# Nanobody mutations against a pPIWI-associating nuclease domain

The target is a predicted pPIWI-associating nuclease group 2 domain-containing protein from Novosphingobium sp. AAP83.

Target sequence: MFTAVSNLTLDDYPVLNAWDDLDALSSRTIFEGIEAIPGGIVFDEDGHFEVAATIYVTLNYGGSRDEVSMSDSYPAMIYGKVDDLLNVDISECSFDTHSFYSDE

Starting nanobody, numbered sequentially: QVQLQESGGGLVQAGGSLRLSCAASGSVTSGFVFGWYRQAPGKQRELVAVIPGRRSNYADSVKGRFTISRDNAKNTVYLQMDSLRPEDTAVYYCNAYDPRQGKVEYWGQGTQVTVSS

Predicted structure:
């Protein structure tokens, strides 16, 4: 489970489909990785799961010649299903960017 | 619509300090990203400081000497410039945008900073 989460990249549709809110935060937002939070897994009776995770990004401001960079991280939830053969299928990610707008 | 107005520029001797202000008016929220840019004669405009949310970062050339801050109650962003050098001489521009509105940018008209040796 945690390996499946840590292997997620922008090439995976669940990540790509959720990316716009992070991409909006800077001139050029870079995906750095997703890490599951230990003990943050919940399963239901049908093998559906939710995993609490953290997404790590680099936020870049300015242009290509005068870029100023900041590392940041945001809460994530990873959703999927484990089948009868214990295969993990990640179907959806959500990224919580509220901390970027913290005074709202 | 957002309007930005810089103030606080002037003439200062090397080693001195200035504080620039950028007053924002209109449809401004705390989620706006603010930055200070500068443009010296014959040079391209360059980002010197940015404050997305409550965190800030700086160009290497000003790190440790300049401090950006914001007061959301007053919709005002500041640039404290210490240990000024002749190479800091430029027009300084305030920039802002709202990430939730497609990164439409707003610019002030600029304030001149001149650092004499």
């Amino acid at each position: 489970m945690f390996t499946a989460v840590s292997n997620l990249t922008l090439d995976d549709y669940p990540v790509l489909n959720a990316w716009d809110d992070l991409d909006a935060l800077s001139s050029r937002t870079i995906f750095e990785g997703i890490e599951a939070i230990p003990g943050g897994i919940v399963f239901d009776e049908d093998g559906h799961f939710e995993v609490a995770a953290t997404i790590y990004v680099t936020l870049n401001y300015g242009g290509s010649r005068d870029e100023v960079s900041m590392s940041d991280s945001y809460p994530a939830m990873i959703y999927g299903k484990v089948d009868d053969l214990l295969n993990v299928d990640i179907s959806e990610c959500s990224f919580d960017t509220h901390s970027f707008y913290s005074d709202e | 619509q957002v309007q930005l107005q810089e103030s606080g520029g002037g003439l200062v001797q090397a080693g001195g300090s200035l504080r620039l202000s950028c007053a924002a008016s209109g449809s401004v929220t705390s989620g706006f990203v603010f930055g200070w840019y500068r443009q010296a004669p014959g040079k391209q405009r360059e980002l010197v400081a940015v404050i997305p949310g409550r965190r800030s970062n700086y160009a290497d050339s000003v790190k440790g000497r300049f401090t950006i801050s914001r007061d959301n109650a007053k919709n005002t962003v500041y640039l404290q410039m210490d240990s000024l050098r002749p190479e800091d001489t430029a027009v300084y521009y305030c920039n802002a945008y709202d990430p939730r509105q497609g990164k439409v940018e707003y610019w002030g008209q600029g304030t001149q900073v001149t650092v004499s040796s």

All structures and binding effects here are computed, not measured.

## CDR2 and the neighbouring loops

Round 1 changes binder proline 52 to asparagine and arginine 55 to glutamine. Pro52 rests on target Tyr61, Met70 and Phe100, while Arg55 contacts Met70 and Ser71 and pairs with Asp72. Does this help binding, hurt it, or neither?

Prediction: It helps, and this becomes the working design. Asn52 hydrogen-bonds to target Tyr61, and binder Arg54 takes over the salt bridge to Asp72. Either change could explain the gain.

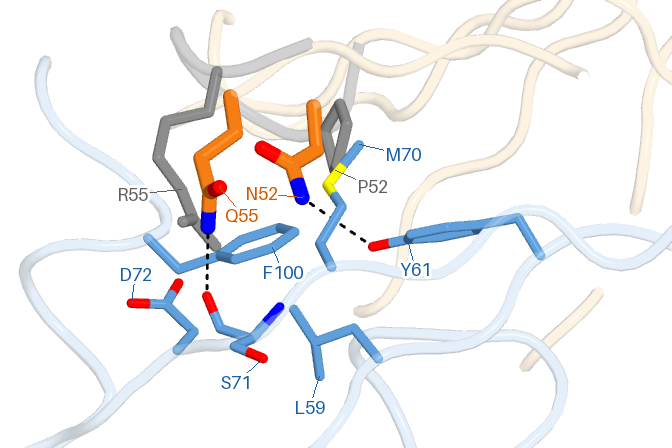
Proline 52 to asparagine and arginine 55 to glutamine near target Tyr61 and Asp72, with old side chains gray, new ones orange and target residues blue. Each close-up shows one of several predicted models, with close polar atoms joined by dashes; only those that persist from model to model count as bonds in the text.

Round 2 changes asparagine 52 to tyrosine and arginine 100 to glycine. Asn52 contacts target Tyr61 and Phe100; binder Arg100 lies against target Tyr101. Does binding drop?

Prediction: Yes, it drops. Tyr52 reaches target Leu59, Met70 and Asp72, but binder Arg54 loses Asp72, and Gly100 hardly meets Tyr101. The ring may displace a useful charge pair.

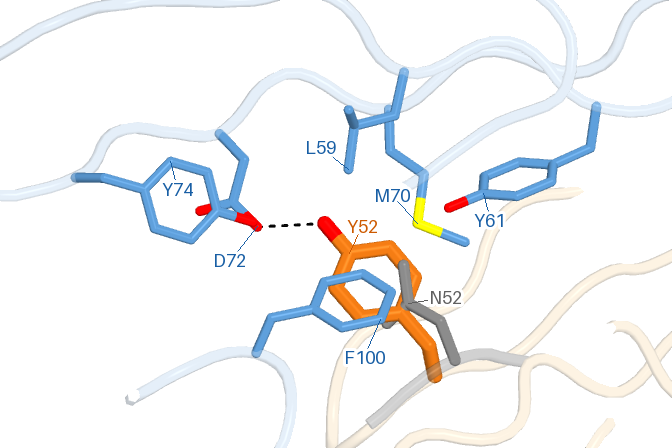
Asparagine 52 to tyrosine beside target Leu59, Tyr61, Met70 and Asp72.

Round 3 changes serine 30 to asparagine and arginine 100 to phenylalanine. The old residues touch target Asp103 and Tyr101, respectively. Would you expect this to help the binder engage?

Prediction: No, engagement seems unaffected, and neither mutation is kept. Asn30 hydrogen-bonds to target Asp103, and the phenylalanine still covers Tyr101, suggesting that this contact needs no positive charge.

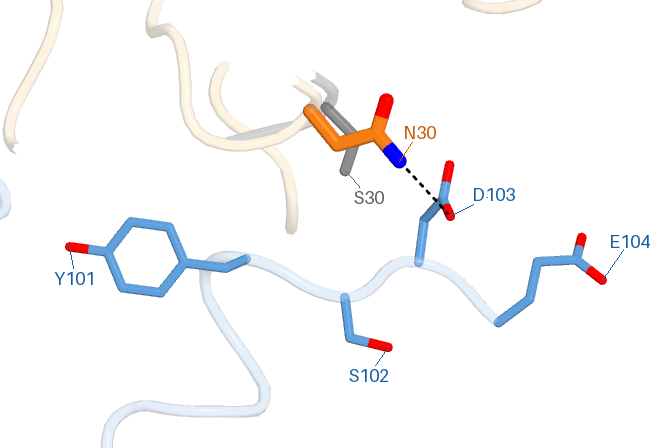
Serine 30 to asparagine near target Tyr101 and Asp103.

Round 4 changes glycine 53 to histidine and tyrosine 97 to tryptophan. Gly53 only grazes target Phe100, and Tyr97 skims Ala24 through Ser27 and Tyr61. Is this a gain or a loss for binding?

Prediction: A gain, and both mutations join the working design. His53 lies against target Phe100, Tyr101 and Ser102 and hydrogen-bonds to Asp103. Trp97 settles onto Ser26 and Tyr61. Both plausibly fill underused space, though their contributions cannot be separated.

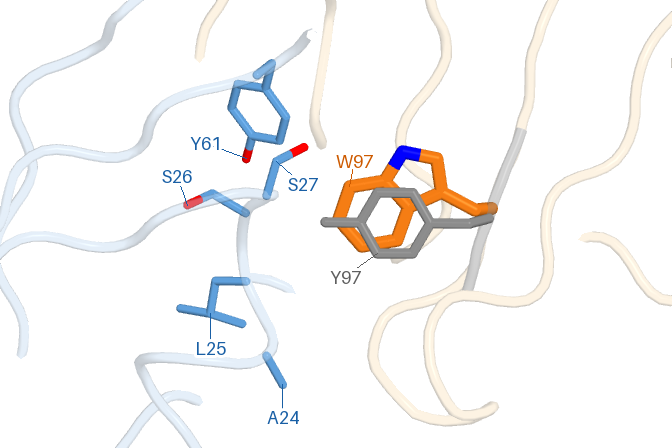
Tyrosine 97 to tryptophan beside target Ser26 and Tyr61.

## CDR3 and the target helices

Round 5 changes proline 99 to serine and lysine 103 to tyrosine. Pro99 nestles among target Ala24, Leu25, Phe100 and Tyr101; Lys103 touches Ala24 and hydrogen-bonds to the backbone of Asp23 and Ser26. Does the association become less stable?

Prediction: Yes, it becomes less stable. The new serine keeps only target Ala24, and the tyrosine finds no lasting partner. Losing proline's nonpolar fit between the helices is a likely cost.

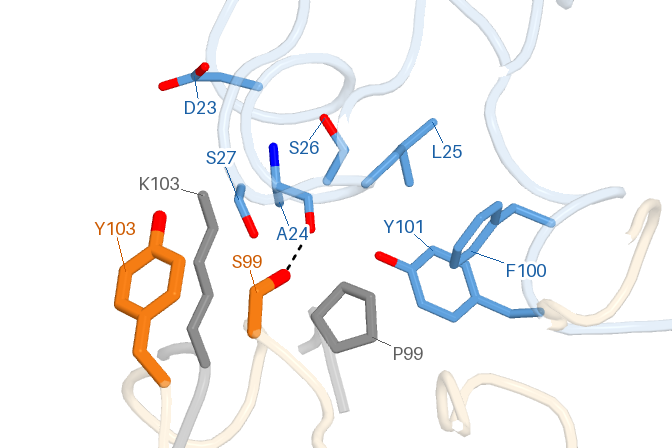
Proline 99 to serine and lysine 103 to tyrosine near target Asp23, Ala24 and Phe100.

Round 6 changes serine 56 to tryptophan and proline 99 to leucine. Ser56 brushes target Met70, while Pro99 spans both helices. Which way, if any, does binding move?

Prediction: Sharply downward. Trp56 adds no firm contact, and Leu99 keeps target Ala24 and Leu25 but loses Phe100 and Tyr101. Hydrophobicity alone may not replace proline's compact ring.

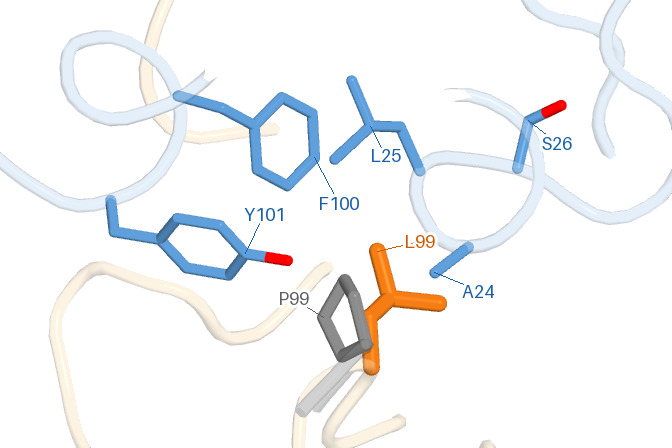
Proline 99 to leucine amid target Ala24, Leu25, Phe100 and Tyr101.

Round 7 changes glycine 31 to glutamate and alanine 59 to serine. Gly31 lightly touches target Phe100 and Tyr101, as Ala59 does Val68. Is the effect helpful, harmful or neutral?

Prediction: Harmful. Glu31 leans on target Tyr101, but binder Ser30 loses its hydrogen bond there, and Pro99 leaves Ala24 and Leu25. Ser59 remains peripheral. A side chain at 31 may shift the neighbouring loops.

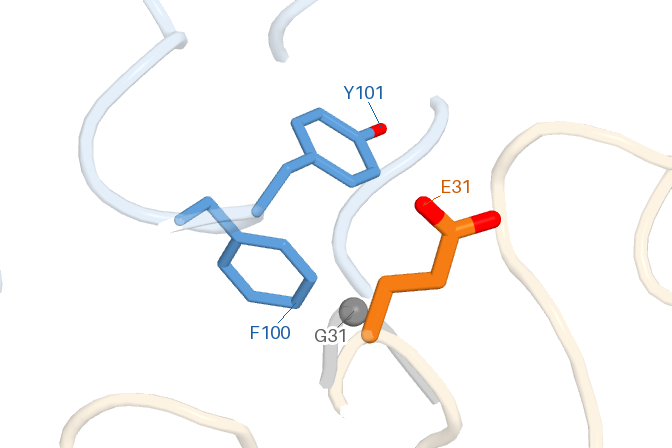
Glycine 31 to glutamate beside target Phe100 and Tyr101.

Round 8 changes asparagine 52 to tyrosine and proline 99 to arginine. Asn52 hydrogen-bonds to target Tyr61, and both old residues touch target Phe100. Does binding fall?

Prediction: Yes, steeply. No reliable bound arrangement emerges, so the new contacts are unknown. Crowding from two larger side chains is only a guess.

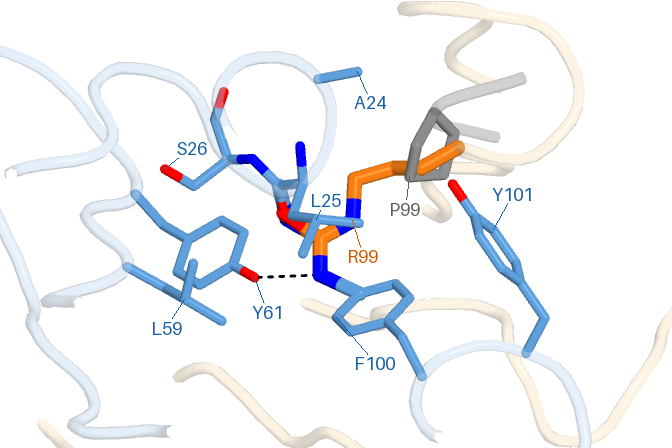
Proline 99 to arginine, with target Ala24, Leu25, Phe100 and Tyr101.

## Around target Tyr61 and Asp72

Round 9 changes valine 33 to asparagine and arginine 54 to tyrosine. Val33 sits on target Tyr61 and Phe100. Arg54 pairs with Asp72, hydrogen-bonds to Ser73 and Ser99, and lies along Tyr74 and Phe100. Should this help engagement?

Prediction: No, it should hinder it greatly. Tyr54 cannot form the salt bridge and makes only glancing contact, while binder Asn33 and Asn52 both lose target Tyr61. Charge pairing and nonpolar packing probably suffer together.

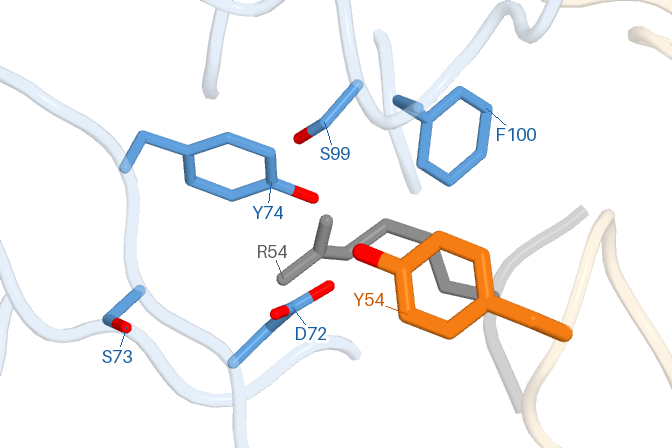
Arginine 54 to tyrosine near target Asp72, Tyr74 and Ser99.

Round 10 changes glycine 31 to glutamine and arginine 54 to lysine. Gly31 skims target Phe100 and Tyr101; Arg54 holds its network around Asp72. Gain or loss?

Prediction: A loss. Lys54 keeps the salt bridge but misses target Ser73 and Tyr74, perhaps because it lacks arginine's broad, flat tip. Gln31 touches Tyr101 and brings the same neighbouring losses seen with glutamate, so either mutation could be responsible.

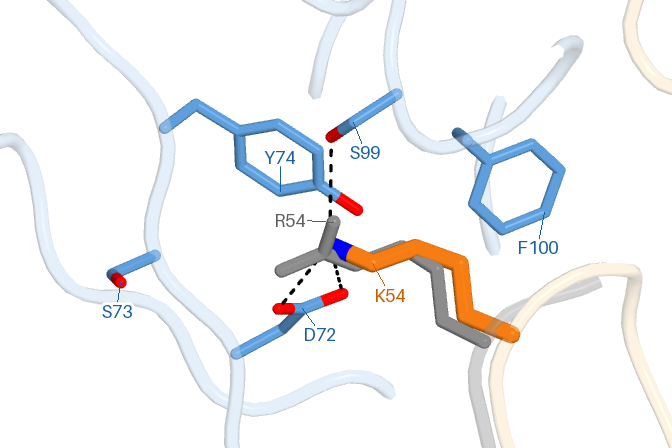
Arginine 54 to lysine near target Asp72, Ser73 and Tyr74.

Round 11 changes valine 33 to isoleucine and asparagine 52 to tryptophan. Both old residues contact target Tyr61 and Phe100. Is the complex less stable?

Prediction: Yes, much less stable. The binder cannot be placed with confidence. Enlarging two residues against the same aromatic pair may overfill the site.

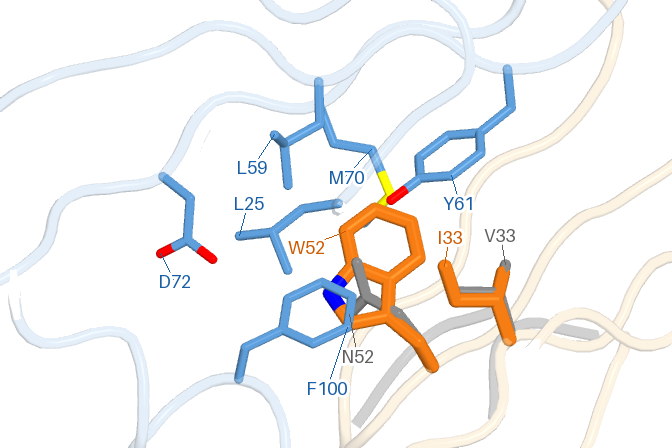
Valine 33 to isoleucine and asparagine 52 to tryptophan, with target Tyr61 and Phe100.

Round 12 changes valine 50 to methionine and arginine 100 to methionine. Val50 fits against target Tyr61, Val68 and Met70, and Arg100 against Tyr101. In what direction, if any, does binding go?

Prediction: Downward. Met100 keeps target Tyr101, but Met50 loses Met70, and binder Arg54 loses its hydrogen bond to Ser73. Short, branched valine may suit this patch better than a long, flexible chain.

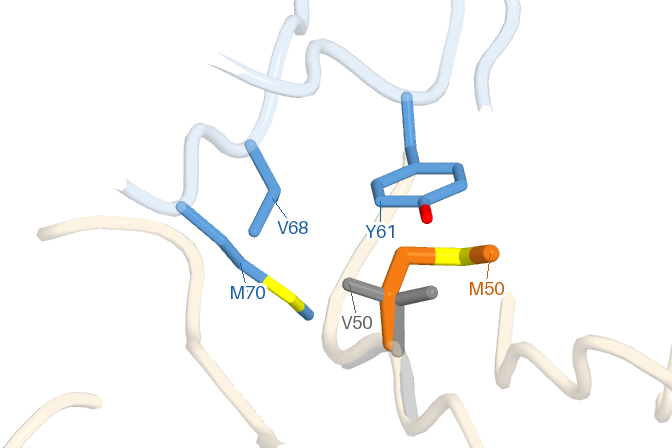
Valine 50 to methionine beside target Tyr61, Val68 and Met70.

Round 13 changes asparagine 52 to aspartate and tryptophan 97 to phenylalanine. Asn52 hydrogen-bonds to target Tyr61, and Trp97 covers Ser26 and Tyr61. How would you rate the pair: helps, hurts or neutral?

Prediction: It hurts. Phe97 keeps both contacts and adds target Leu25, but Asp52 loses the hydrogen bond, and binder Arg54 sheds several contacts. A negative charge near target Asp72 may be unwelcome.

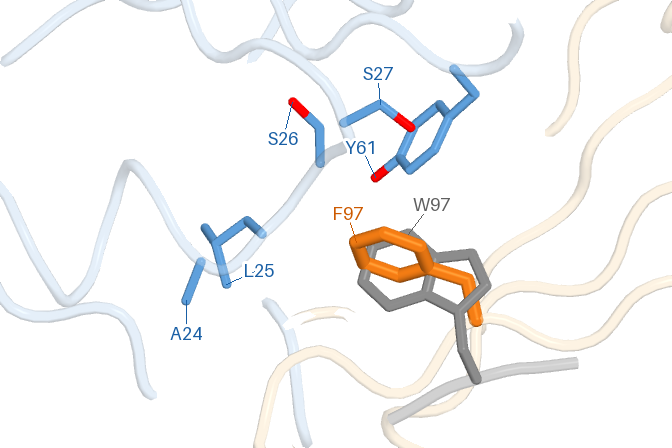
Tryptophan 97 to phenylalanine near target Leu25, Ser26 and Tyr61.

## Along CDR2 and CDR3

Round 14 changes tyrosine 58 to tryptophan and proline 99 to tyrosine. Tyr58 grazes target Val68, while Pro99 bridges Ala24 and Leu25 to Phe100 and Tyr101. Does binding weaken?

Prediction: Yes, it weakens. Trp58 stays marginal, and Tyr99 retains only target Ala24. Again, proline's shape or backbone rigidity seems to matter.

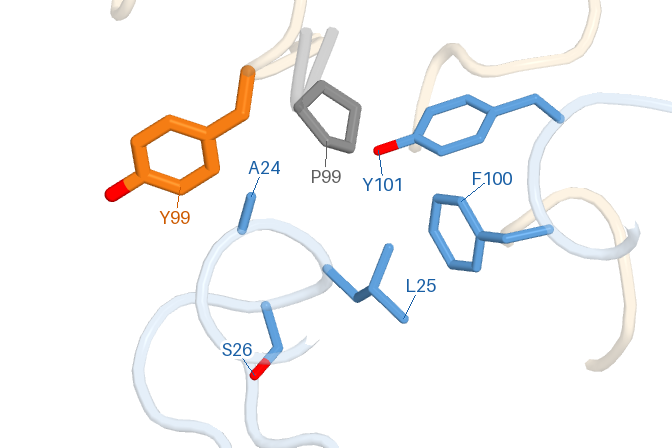
Proline 99 to tyrosine near target Ala24, Leu25 and Phe100.

Round 15 changes histidine 53 to valine and lysine 103 to serine. His53 contacts target Phe100 through Asp103, and Lys103 reaches Asp23, Ala24 and Ser26. Would you expect better engagement?

Prediction: No, it should be poorer. Val53 keeps only target Phe100, and Ser103 makes no persistent contact. Valine lacks histidine's reach and hydrogen bonding, which may explain part of the decline.

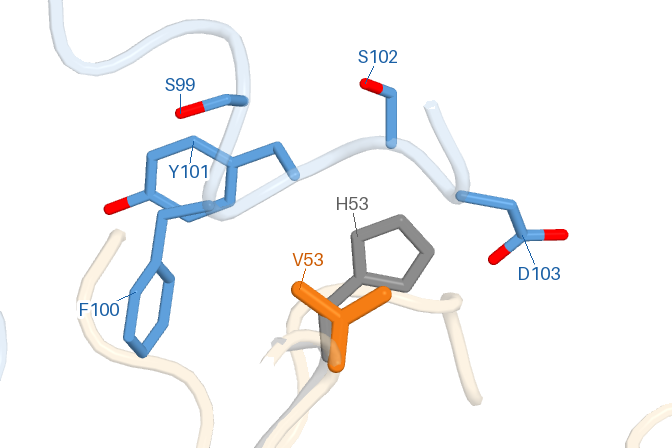
Histidine 53 to valine beside target Phe100, Tyr101 and Asp103.

Round 16 changes tyrosine 58 to lysine and lysine 103 to leucine. Tyr58 brushes target Val68; Lys103 hydrogen-bonds to the backbone of Asp23 and Ser26. Does binding gain or lose?

Prediction: Neither, so the working design stands. Lys58 stays peripheral and Leu103 has no steady partner. The lost hydrogen bonds therefore seem dispensable, pointing toward positions 99 and 53 as the costs in rounds 5 and 15.

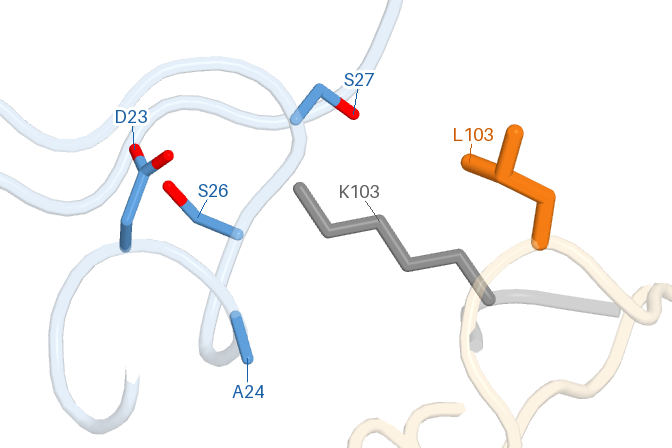
Lysine 103 to leucine near target Asp23, Ala24 and Ser26.

Round 17 changes glutamine 55 to phenylalanine and serine 56 to phenylalanine. Gln55 rests on target Met70 and hydrogen-bonds to Ser71 and Asp72; Ser56 just reaches Met70. Does this destabilize the association?

Prediction: Yes, severely. Phe55 keeps target Met70 but cannot make those hydrogen bonds, and Phe56 adds little. Binder Asn52 and Arg54 also lose contacts, suggesting a disturbance across CDR2.

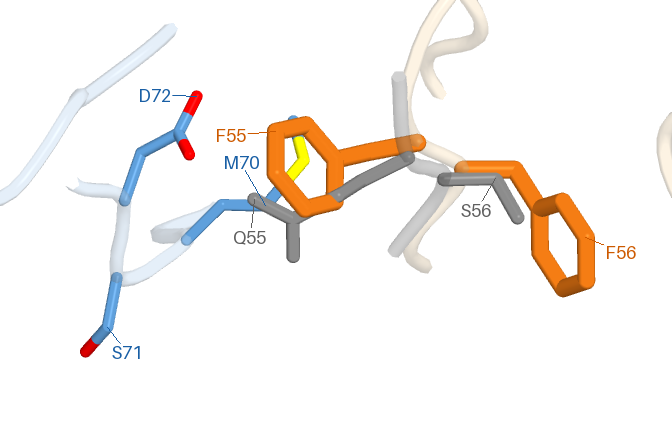
Glutamine 55 and serine 56, each to phenylalanine, beside target Met70, Ser71 and Asp72.

## What this target wants

The best design comes from round 4 and carries Asn52, His53, Gln55 and Trp97. It is predicted to bind far better than the start, with a confidently modelled interface.

Final sequence: QVQLQESGGGLVQAGGSLRLSCAASGSVTSGFVFGWYRQAPGKQRELVAVINHRQSNYADSVKGRFTISRDNAKNTVYLQMDSLRPEDTAVYYCNAWDPRQGKVEYWGQGTQVTVSS

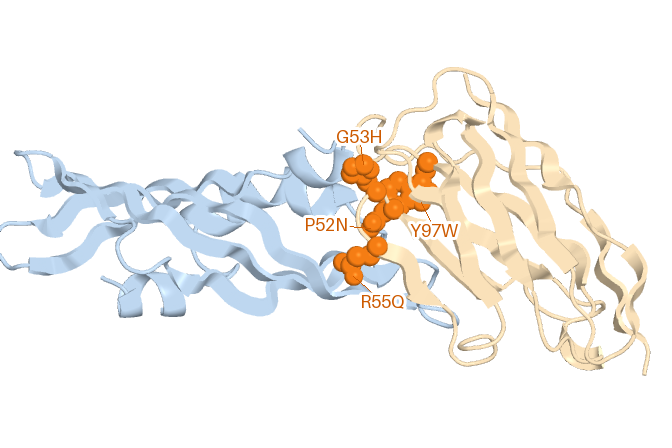
The final complex, with the target pale blue, the binder pale orange and the mutated side chains as orange spheres.

The predictions favor compact nonpolar residues at the centre: binder Val33 and Val50 against target Tyr61, and Pro99 between the helices. They favor rings where there is room, with Trp97 over target Ser26 and Tyr61, and His53 reaching from target Phe100 to Asp103.

In CDR2, the favored chemistry is polar and precise: neutral Asn52 for target Tyr61, Arg54 for Asp72 and its surroundings, and Gln55 for the strand at Ser71. Binder Gln44, Leu47 and Asn57 also contact the target but were never varied. Binder positions 30, 58, 100 and 103 appear more tolerant.

The predictions argue against replacing Pro99 or Arg54, adding a long side chain at 31, or placing aromatic rings at 52, 55 or 56. Because mutations always came in pairs, these preferences remain inferences, firmest where several variants agree.